Substitutions in a minibinder against an HTH arsR-type domain-containing protein

The target is an HTH arsR-type domain-containing protein: MVVDQLRETELDRLFQALADSTRRDIVRRVTVSGYSVSGLADLYAMSFAAVQKHVAVLERATLVSKEKRGREQIVRGNHEGLEKARRLLDEYEAIWQERVGRIADILAEG

The starting binder is: SEEIRRLHARWTELLEEYREAASLFPLYVDGFSAGRDDVDLEKVVKAFKRTVSEFKETLKKAFKAIEREYS

A model of the two together, with the target as the first chain:
């Protein structure tokens, strides 16, 4: 079903975003307090471009957002995005349970 | 088919593992706001990725087994 594929794509994006330990640490930090991209680059001893790539992956997964503040971009945790992620995990569980139930019905009929 | 029954049993087990890992995710989110990190997100993400990956692969095997039995 098309809805199932869209949910799986969103779930894959979420897992890919959180698969990297640096990205997980970024989410933790920016949810407590906002950080500039340059501040994150200094913190992790990474180039500005490398941090921007990490932040872009997190932003696409809706786990963080960027806010322009003067010449800086401030990265903050996206609480609504984290709640959406939780609902996505629940929705996938329901799909999984339904698919397993249908196969169980086939086995019982056999 | 014993193969399909074996796969179904494995899916039930995987679903329970997924549910357990998923129950930790709200605690992880709550820990952010409290400044706590007593939930190991790496463990949660690994459990999710492993169980989802194995479910997808075993589902493919189940459909192939059904095709063999009915062809």
């Amino acid at each position: 079903m098309v809805v199932d594929q869209l949910r799986e794509t969103e779930l894959d994006r979420l897992f890919q975003a959180l698969a990297d330990s640096t990205r997980r640490d970024i989410v933790r930090r920016v949810t407590v307090s906002g950080y500039s991209v340059s501040g994150l680059a200094d913190l992790y001893a990474m180039s500005f471009a490398a941090v921007q790539k990490h932040v872009a992956v997190l932003e696409r997964a809706t786990l963080v957002s960027k806010e322009k503040r003067g010449r800086e971009q401030i990265v903050r945790g996206n609480h609504e995005g984290l709640e959406k992620a939780r609902r996505l995990l629940d929705e996938y569980e329901a799909i999984w349970q339904e698919r397993v139930g249908r196969i169980a019905d086939i086995l019982a009929e056999g | 088919s014993e193969e399909i029954r074996r796969l179904h049993a494995r899916w039930t087990e995987l679903l329970e593992e997924y549910r357990e890992a998923a129950s930790l995710f709200p605690l992880y989110v709550d820990g952010f706001s409290a400044g706590r990190d007593d939930v190991d997100l790496e463990k949660v993400v690994k459990a999710f990725k492993r169980t989802v990956s194995e479910f997808k692969e075993t589902l493919k095997k189940a459909f192939k087994a059904i095709e063999r039995e009915y062809s």

All structures and binding outcomes here come from computed models of the complex, not from measurements.

The first mutant combines Ser1Ile and Lys49Met. In the starting binder, Ser1 grazes target Leu107, and Lys49, on helix 2, lies against target Phe15. Predicted binding worsens, so the start remains the working design. The mutant cannot be placed reliably on the target, which leaves no contacts to explain the loss.

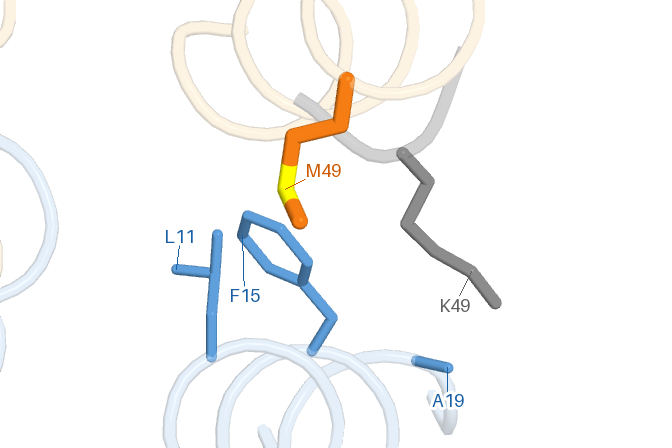
Lys49Met overlaid on the earlier pose, with the old side chain gray, the new one orange, and target Leu11, Phe15 and Ala19 blue. Only one of the repeated predictions is pictured each time, with dashes for its possible hydrogen bonds; the discussion ignores those that don't recur across predictions.

Ile4Ser, Leu14Glu and Phe32Thr all fall on helix 1. Binder Ile4 touches target Leu107, binder Leu14 meets target Trp96, and Phe32 covers target Val27, Arg28, Thr31 and Leu82. Computed affinity for the target drops. Again the binding mode is uncertain, plausibly because hydrophobic contact residues have turned polar along the helix.

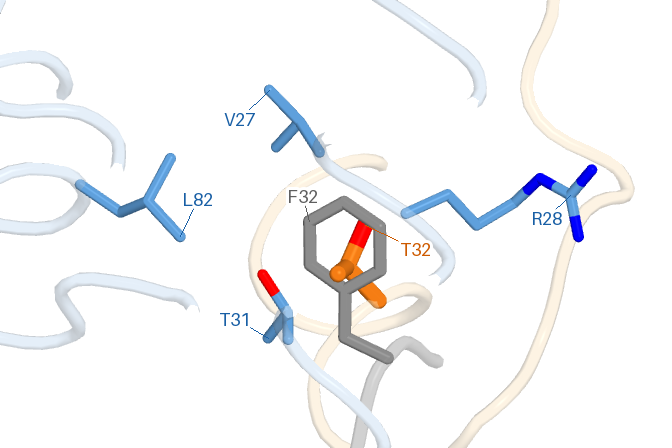
Phe32Thr beside target Val27, Arg28, Thr31 and Leu82.

Val29Asp and Leu41Tyr replace side chains resting on target Leu82 and Arg24, respectively. The predicted verdict on binding is unfavorable. No dependable pose emerges. A carboxylate beside a leucine could be costly, but its effect cannot be separated from the tyrosine's.

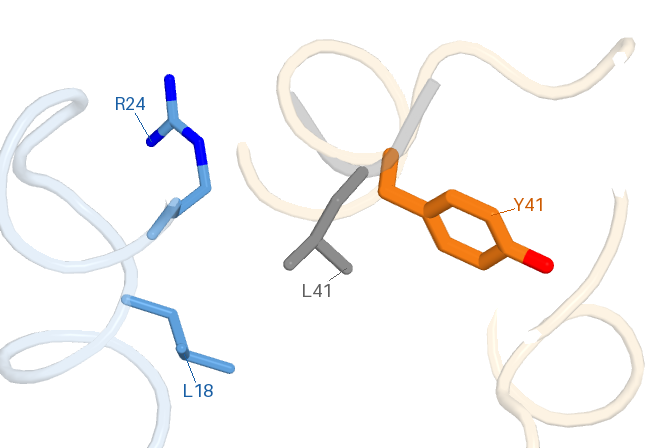
Leu41Tyr overlaid on the earlier pose, near target Leu18 and Arg24.

Phe32Leu and Phe48Leu exchange two rings for leucines, one at the target patch around Thr31, the other on helix 2 against target Phe15 and Leu89. Together they give a greatly improved predicted affinity, and this becomes the working design. Leu32 keeps target Arg28, Thr31 and Leu82, and Leu48 keeps both partners. Binder Val52 now reaches target Phe15, and binder Leu59 reaches target Arg99, suggesting that the smaller side chains let helix 2 settle closer.

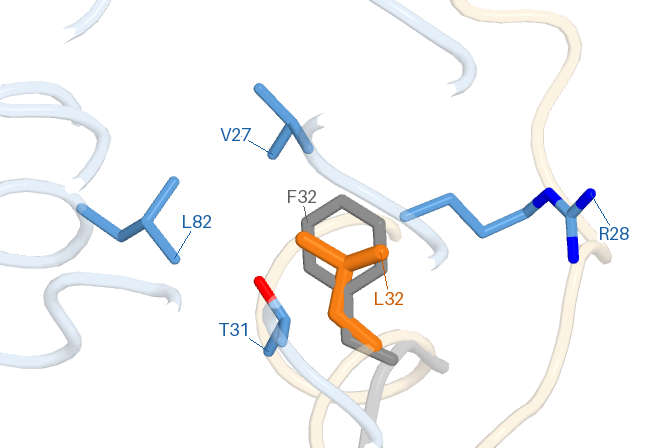
Phe32Leu among target Val27, Arg28, Thr31 and Leu82.

Next come Ala22Val, Val45Trp and Phe55Ile. Ala22 touches target Leu89, Val45 touches target Leu18, and Phe55 spans target Trp96, Arg99 and Val100. Modelled binding worsens sharply. Trp45 adds target Phe15 and Arg24, but Ile55 retains only Trp96, and binder Leu14, Tyr18 and Val29 each lose a partner. The bulky tryptophan may prop the surfaces apart.

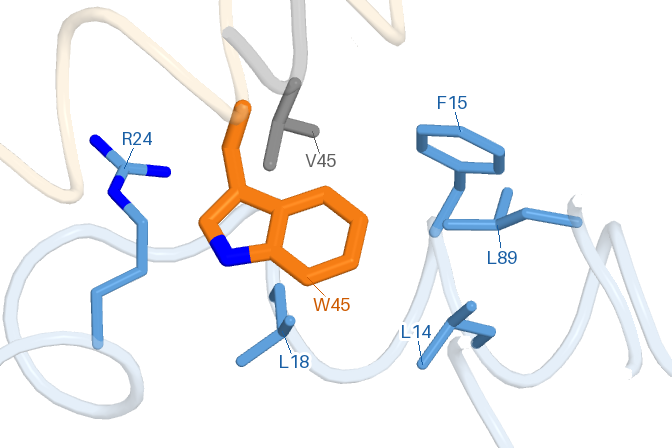
Val45Trp with target Leu14, Phe15, Leu18, Arg24 and Leu89.

Glu42Tyr and Ile66Met sit at opposite ends of helix 2, where Glu42 forms a salt bridge with target Arg24 and Ile66 contacts target Ile106. Predicted affinity is maintained, and the working design stays. Both new residues keep the same neighbors, so the salt bridge seems dispensable when a ring can lie against the arginine instead.

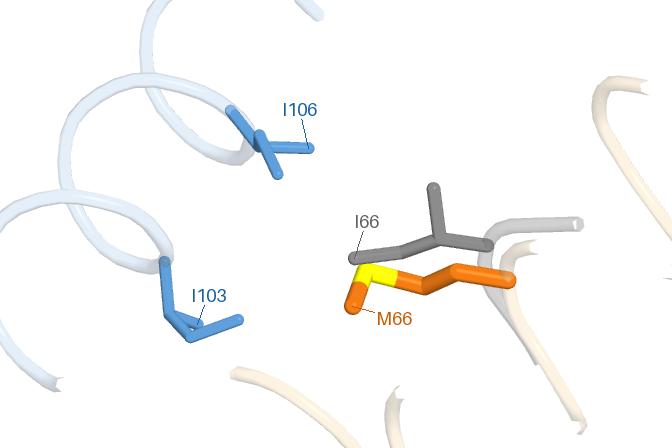
Ile66Met beside target Ile103 and Ile106.

Leu14Ile and Ala22Leu alter the binder's contacts with target Trp96 and Leu89, respectively. For this pair, the computed verdict is strongly unfavorable. Leu22 extends to target Glu93, but Ile14 has no stable partner, and binder Val52 and Phe55 lose target Leu11 and Arg99. Isoleucine branches nearer the backbone than leucine and may fit Trp96 poorly, though crowding at position 22 could also contribute.

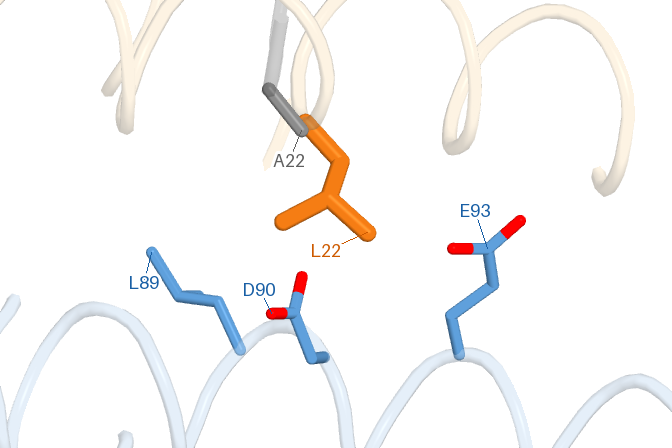
Ala22Leu near target Leu89, Asp90 and Glu93.

Pro26Gly and Tyr28Trp lie close together on helix 1, with Pro26 against target Arg86 and Tyr28 just brushing target Val27 and Leu82. Introduced into the binder, they improve expected affinity, and both are carried forward. Trp28 now sits firmly on Val27 and Leu82, while Gly26 scarcely meets Arg86. Binder Phe25 trades target Arg86 for target Leu14. The larger ring probably fills this hydrophobic patch better, and removing proline may relax the helix.

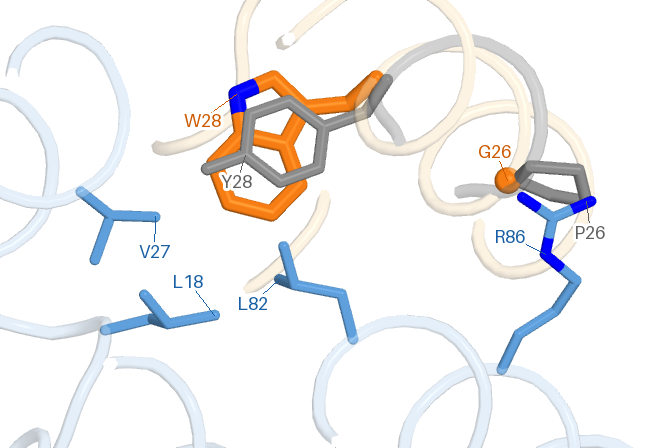
Tyr28Trp and Pro26Gly with target Leu18, Val27, Leu82 and Arg86.

Ala22Lys and Ser33Tyr enlarge an alanine on target Leu89 and a serine at the fringe of target Thr31 and Val32. Predicted binding holds, and neither is kept. Lys22 forms salt bridges with target Asp90 and Glu93, and Tyr33 contacts target Thr31 and His79 and hydrogen-bonds to Glu83. These gains may be offset as binder Phe25 leaves target Leu14 and binder Val29 leaves target Leu82.

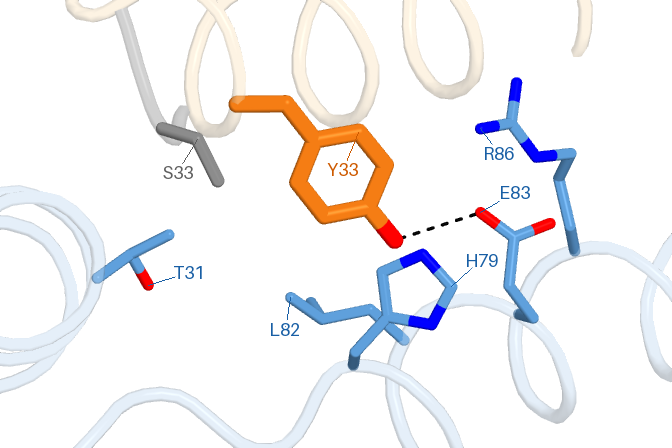
Ser33Tyr near target Thr31, His79 and Glu83.

Val29Trp enlarges a residue lying on target Leu82 and Arg86, while Leu48Phe restores the ring facing target Phe15 and Leu89. Computed affinity falls steeply. Trp29 adds target Glu83 and Phe48 keeps its partners, but binder Phe25 loses target Leu14 and Leu18, and binder Ala22 loses Leu89. Extra bulk appears to lift the middle of helix 1, consistent with the earlier gain when position 48 shrank.

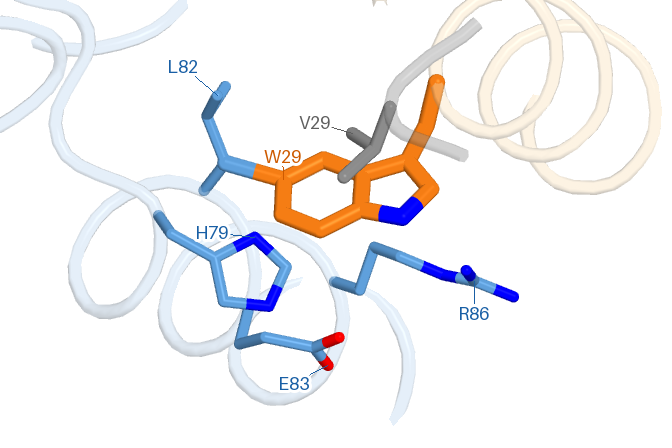
Val29Trp beside target Leu82, Glu83 and Arg86.

Near the binder's N terminus, Ile4Met and His8Gln change residues touching target Leu107 and Val100. The predicted verdict is neutral, leaving the working design as it is. Met4 still meets Leu107, whereas Gln8 only skims target Ala104, so the histidine's contact probably matters little.

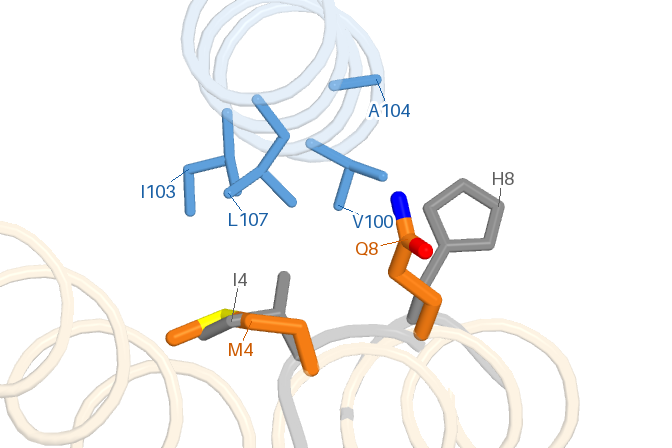
His8Gln and Ile4Met with target Val100, Ile103, Ala104 and Leu107.

Another mutant carries Val29Ile, Phe55His and Tyr70Phe. Val29 faces target Leu82 and Arg86, Phe55 lies among target Tyr92, Trp96, Arg99 and Val100, and Tyr70 touches target Ile106. Together they leave modelled affinity about the same and are not adopted. Ile29 keeps its partners, His55 loses Val100 but hydrogen-bonds to Arg99, and Phe70 makes no lasting contact. Small gains and losses seem to cancel.

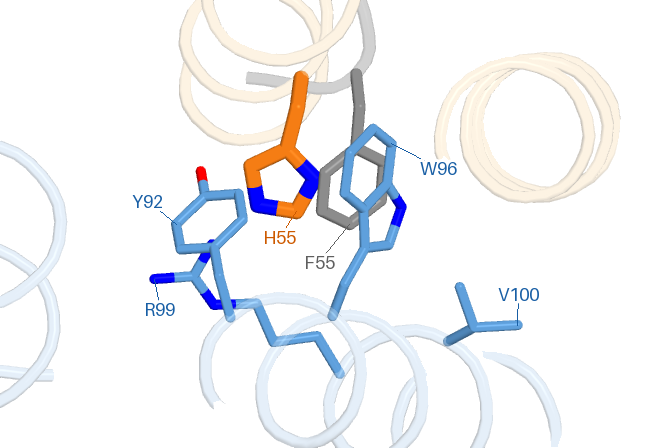
Phe55His among target Tyr92, Trp96, Arg99 and Val100.

Phe25Met replaces a ring nestled among target Leu14, Leu18, Ala85 and Leu89, and Val29Leu changes the valine on target Leu82 and Arg86. Binding is predicted to worsen. Met25 keeps only Leu18 and Leu89, Leu29 keeps only Arg86, and binder Trp28 also leaves Leu82. A flexible methionine probably fills this hollow less completely than a flat ring.

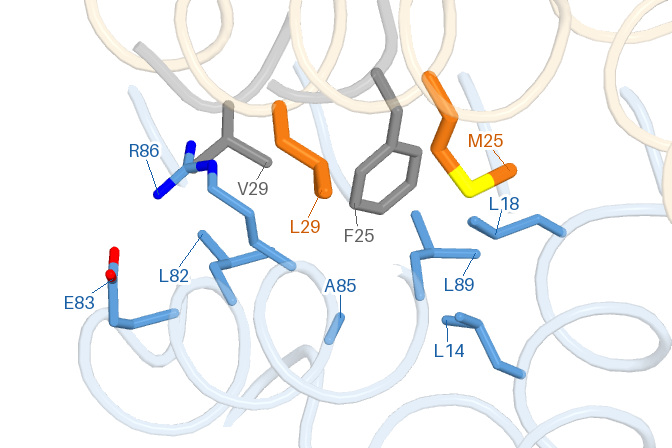
Phe25Met and Val29Leu with target Leu14, Leu18, Leu82, Ala85, Arg86 and Leu89.

His8Ser, Trp11Ala and Phe55Gly remove three rings that all touch target Val100. Trp11 also meets target Ile103, and Phe55 meets target Tyr92, Trp96 and Arg99. Computed affinity improves, making this the working design. Ser8 and Gly55 hardly reach the target, but Ala11 makes a backbone hydrogen bond to Trp96, and binder Leu59 moves against that ring. Binder Arg19 gains a hydrogen bond to target Gln97, and binder Lys56 a salt bridge with target Glu8. The likely explanation is that the target's tryptophan gains room between the binder helices.

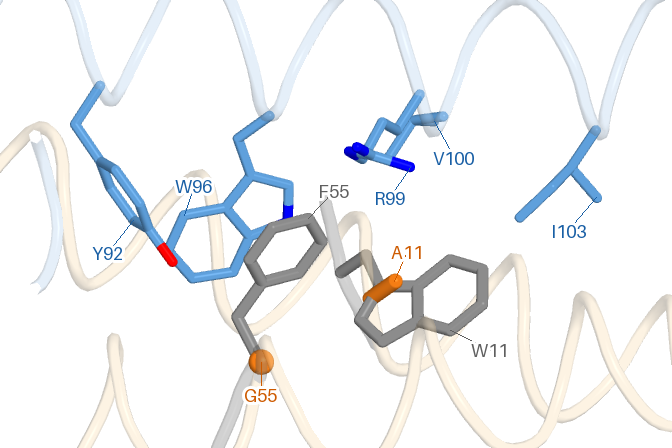
Trp11Ala and Phe55Gly with target Tyr92, Trp96, Arg99, Val100 and Ile103.

Leu41Ile, Val52Ile and Phe63Tyr run along helix 2. Leu41 contacts target Leu18 and Arg24, Val52 contacts target Leu11, Phe15 and Tyr92, and Phe63 contacts target Arg99, Arg102 and Ile103. The modelled verdict is neutral, and none is retained. Contacts with Leu18, Leu11 and Arg102 drop away at these positions, while Tyr63 hydrogen-bonds to the Arg99 backbone, perhaps compensating.

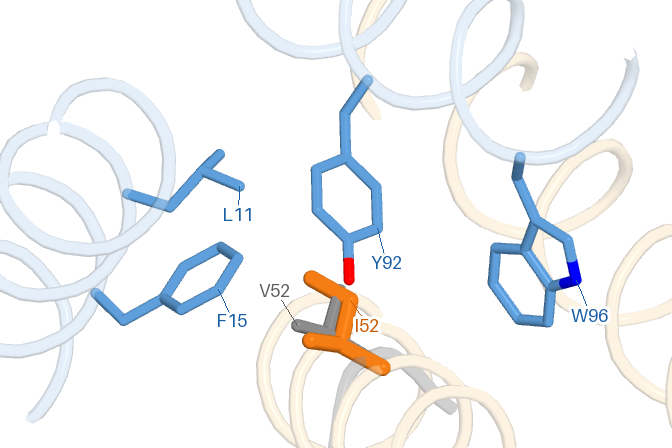
Val52Ile near target Leu11, Phe15, Tyr92 and Trp96.

Thr51Lys and Gly55Trp change two residues that only graze target Trp96. In the binder, they compromise predicted affinity. Lys51 remains peripheral, while Trp55 lies against target Tyr92, Trp96 and Arg99. The added contacts do not explain the loss, but the new ring may take up space that Trp96 needs.

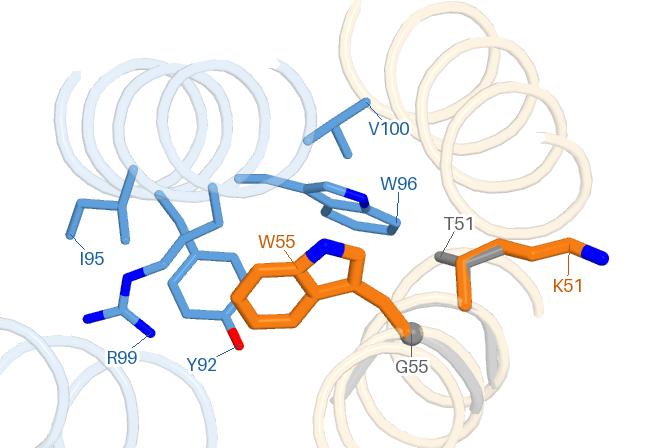
Gly55Trp and Thr51Lys beside target Tyr92, Trp96 and Arg99.

Asp30Tyr comes with Leu41Asp. Asp30 pairs with target Arg86 but sits near the similarly charged target Glu83, and Leu41 rests on target Leu18 and Arg24. Expected binding holds, and the working design is unchanged. Tyr30 makes little contact, while Asp41 gives up Leu18 and forms salt bridges with target Arg24 and Arg28. The new ion pairs may simply balance the lost packing and the lost bridge to Arg86.

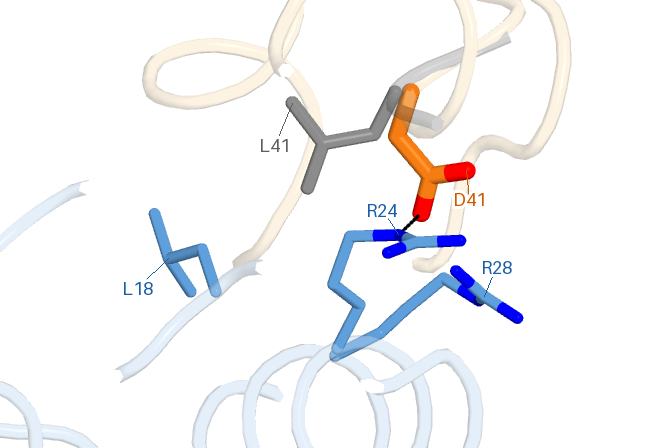
Leu41Asp with target Leu18, Arg24 and Arg28.

Ala11Tyr and Leu41Tyr put rings in place of the alanine bonded to target Trp96 and the leucine on target Leu18 and Arg24. Predicted affinity declines. Tyr11 keeps the backbone bond and presses against target Trp96, Arg99 and Val100, and Tyr41 hydrogen-bonds to the backbone of target Phe15. However, binder Phe25 shifts from target Leu14 and Leu18 to Phe15, and binder Ala22 loses target Leu89, suggesting that the added bulk disturbs the central fit.

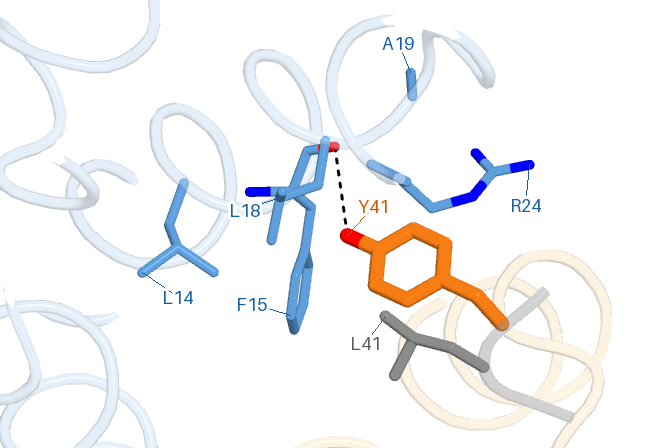
Leu41Tyr near target Phe15, Leu18 and Arg24.

Ala22Leu, Leu41Arg and Phe63Trp affect three separate sites: Ala22 on target Leu89, Leu41 on target Leu18 and Arg24, and Phe63 on target Arg99, Arg102 and Ile103. The computed verdict is unfavorable. Leu22 adds target Asp90, and Trp63 trades Arg99 for target Ile106. Arg41 loses the leucine's packing and approaches target Arg28, so charge repulsion is a plausible contributor, alongside contacts lost by binder Phe25 and Trp28.

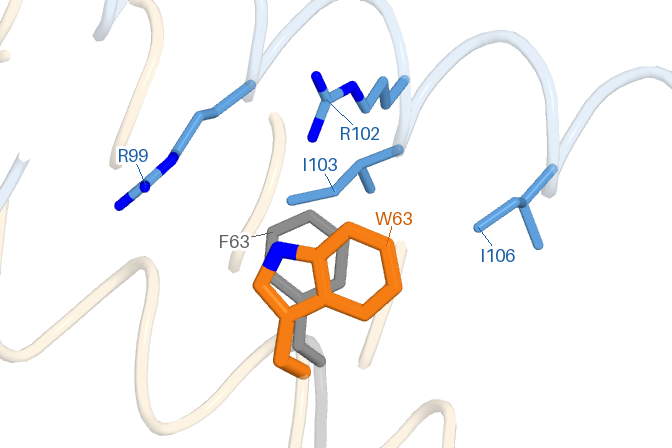
Phe63Trp among target Arg99, Arg102, Ile103 and Ile106.

The best design of the series carries His8Ser, Trp11Ala, Pro26Gly, Tyr28Trp, Phe32Leu, Phe48Leu and Phe55Gly, and is predicted to bind far better than the start. Its sequence is: SEEIRRLSARATELLEEYREAASLFGLWVDGLSAGRDDVDLEKVVKALKRTVSEGKETLKKAFKAIEREYS

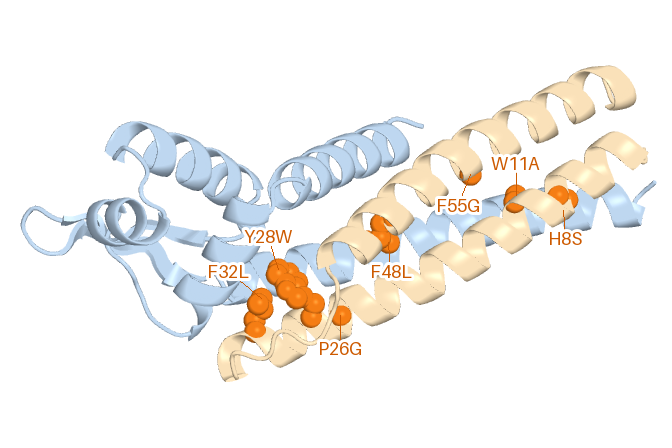
The final complex, with the target pale blue, the binder pale orange, and side chains that differ from the start as orange spheres.

The predictions favor a hydrophobic binder face whose side chains are sized to the target, although substitutions always came in groups, so individual preferences are inferred. At the center, they favor Phe25 against target Leu14, Leu18, Ala85 and Leu89, and Trp28 on target Val27 and Leu82, alongside glycine at binder position 26. Moderate aliphatic residues suit the surrounding binder positions: valine or isoleucine at 29 and 52, leucine at 32 and 48, and valine at 45. Target Trp96 appears to want room, with small residues at binder positions 11 and 55 and a rim formed by binder Leu14, Leu15, Tyr18 and Leu59. At the edges, binder Arg19 and Lys56 complement target Glu93 and Glu8.

The predictions disfavor mutants that make hydrophobic contacts on helix 1 polar, break the contact between binder Leu14 and target Trp96, or refill the space around that tryptophan. They also disfavor mutants with large rings at binder positions 29, 41, 45 or 48, valine or leucine at 22, or a positive charge at 41 beside the target's arginines. Extra salt bridges and bigger side chains bring no reliable gain in predicted affinity, particularly when they cost binder Phe25 some of its packing.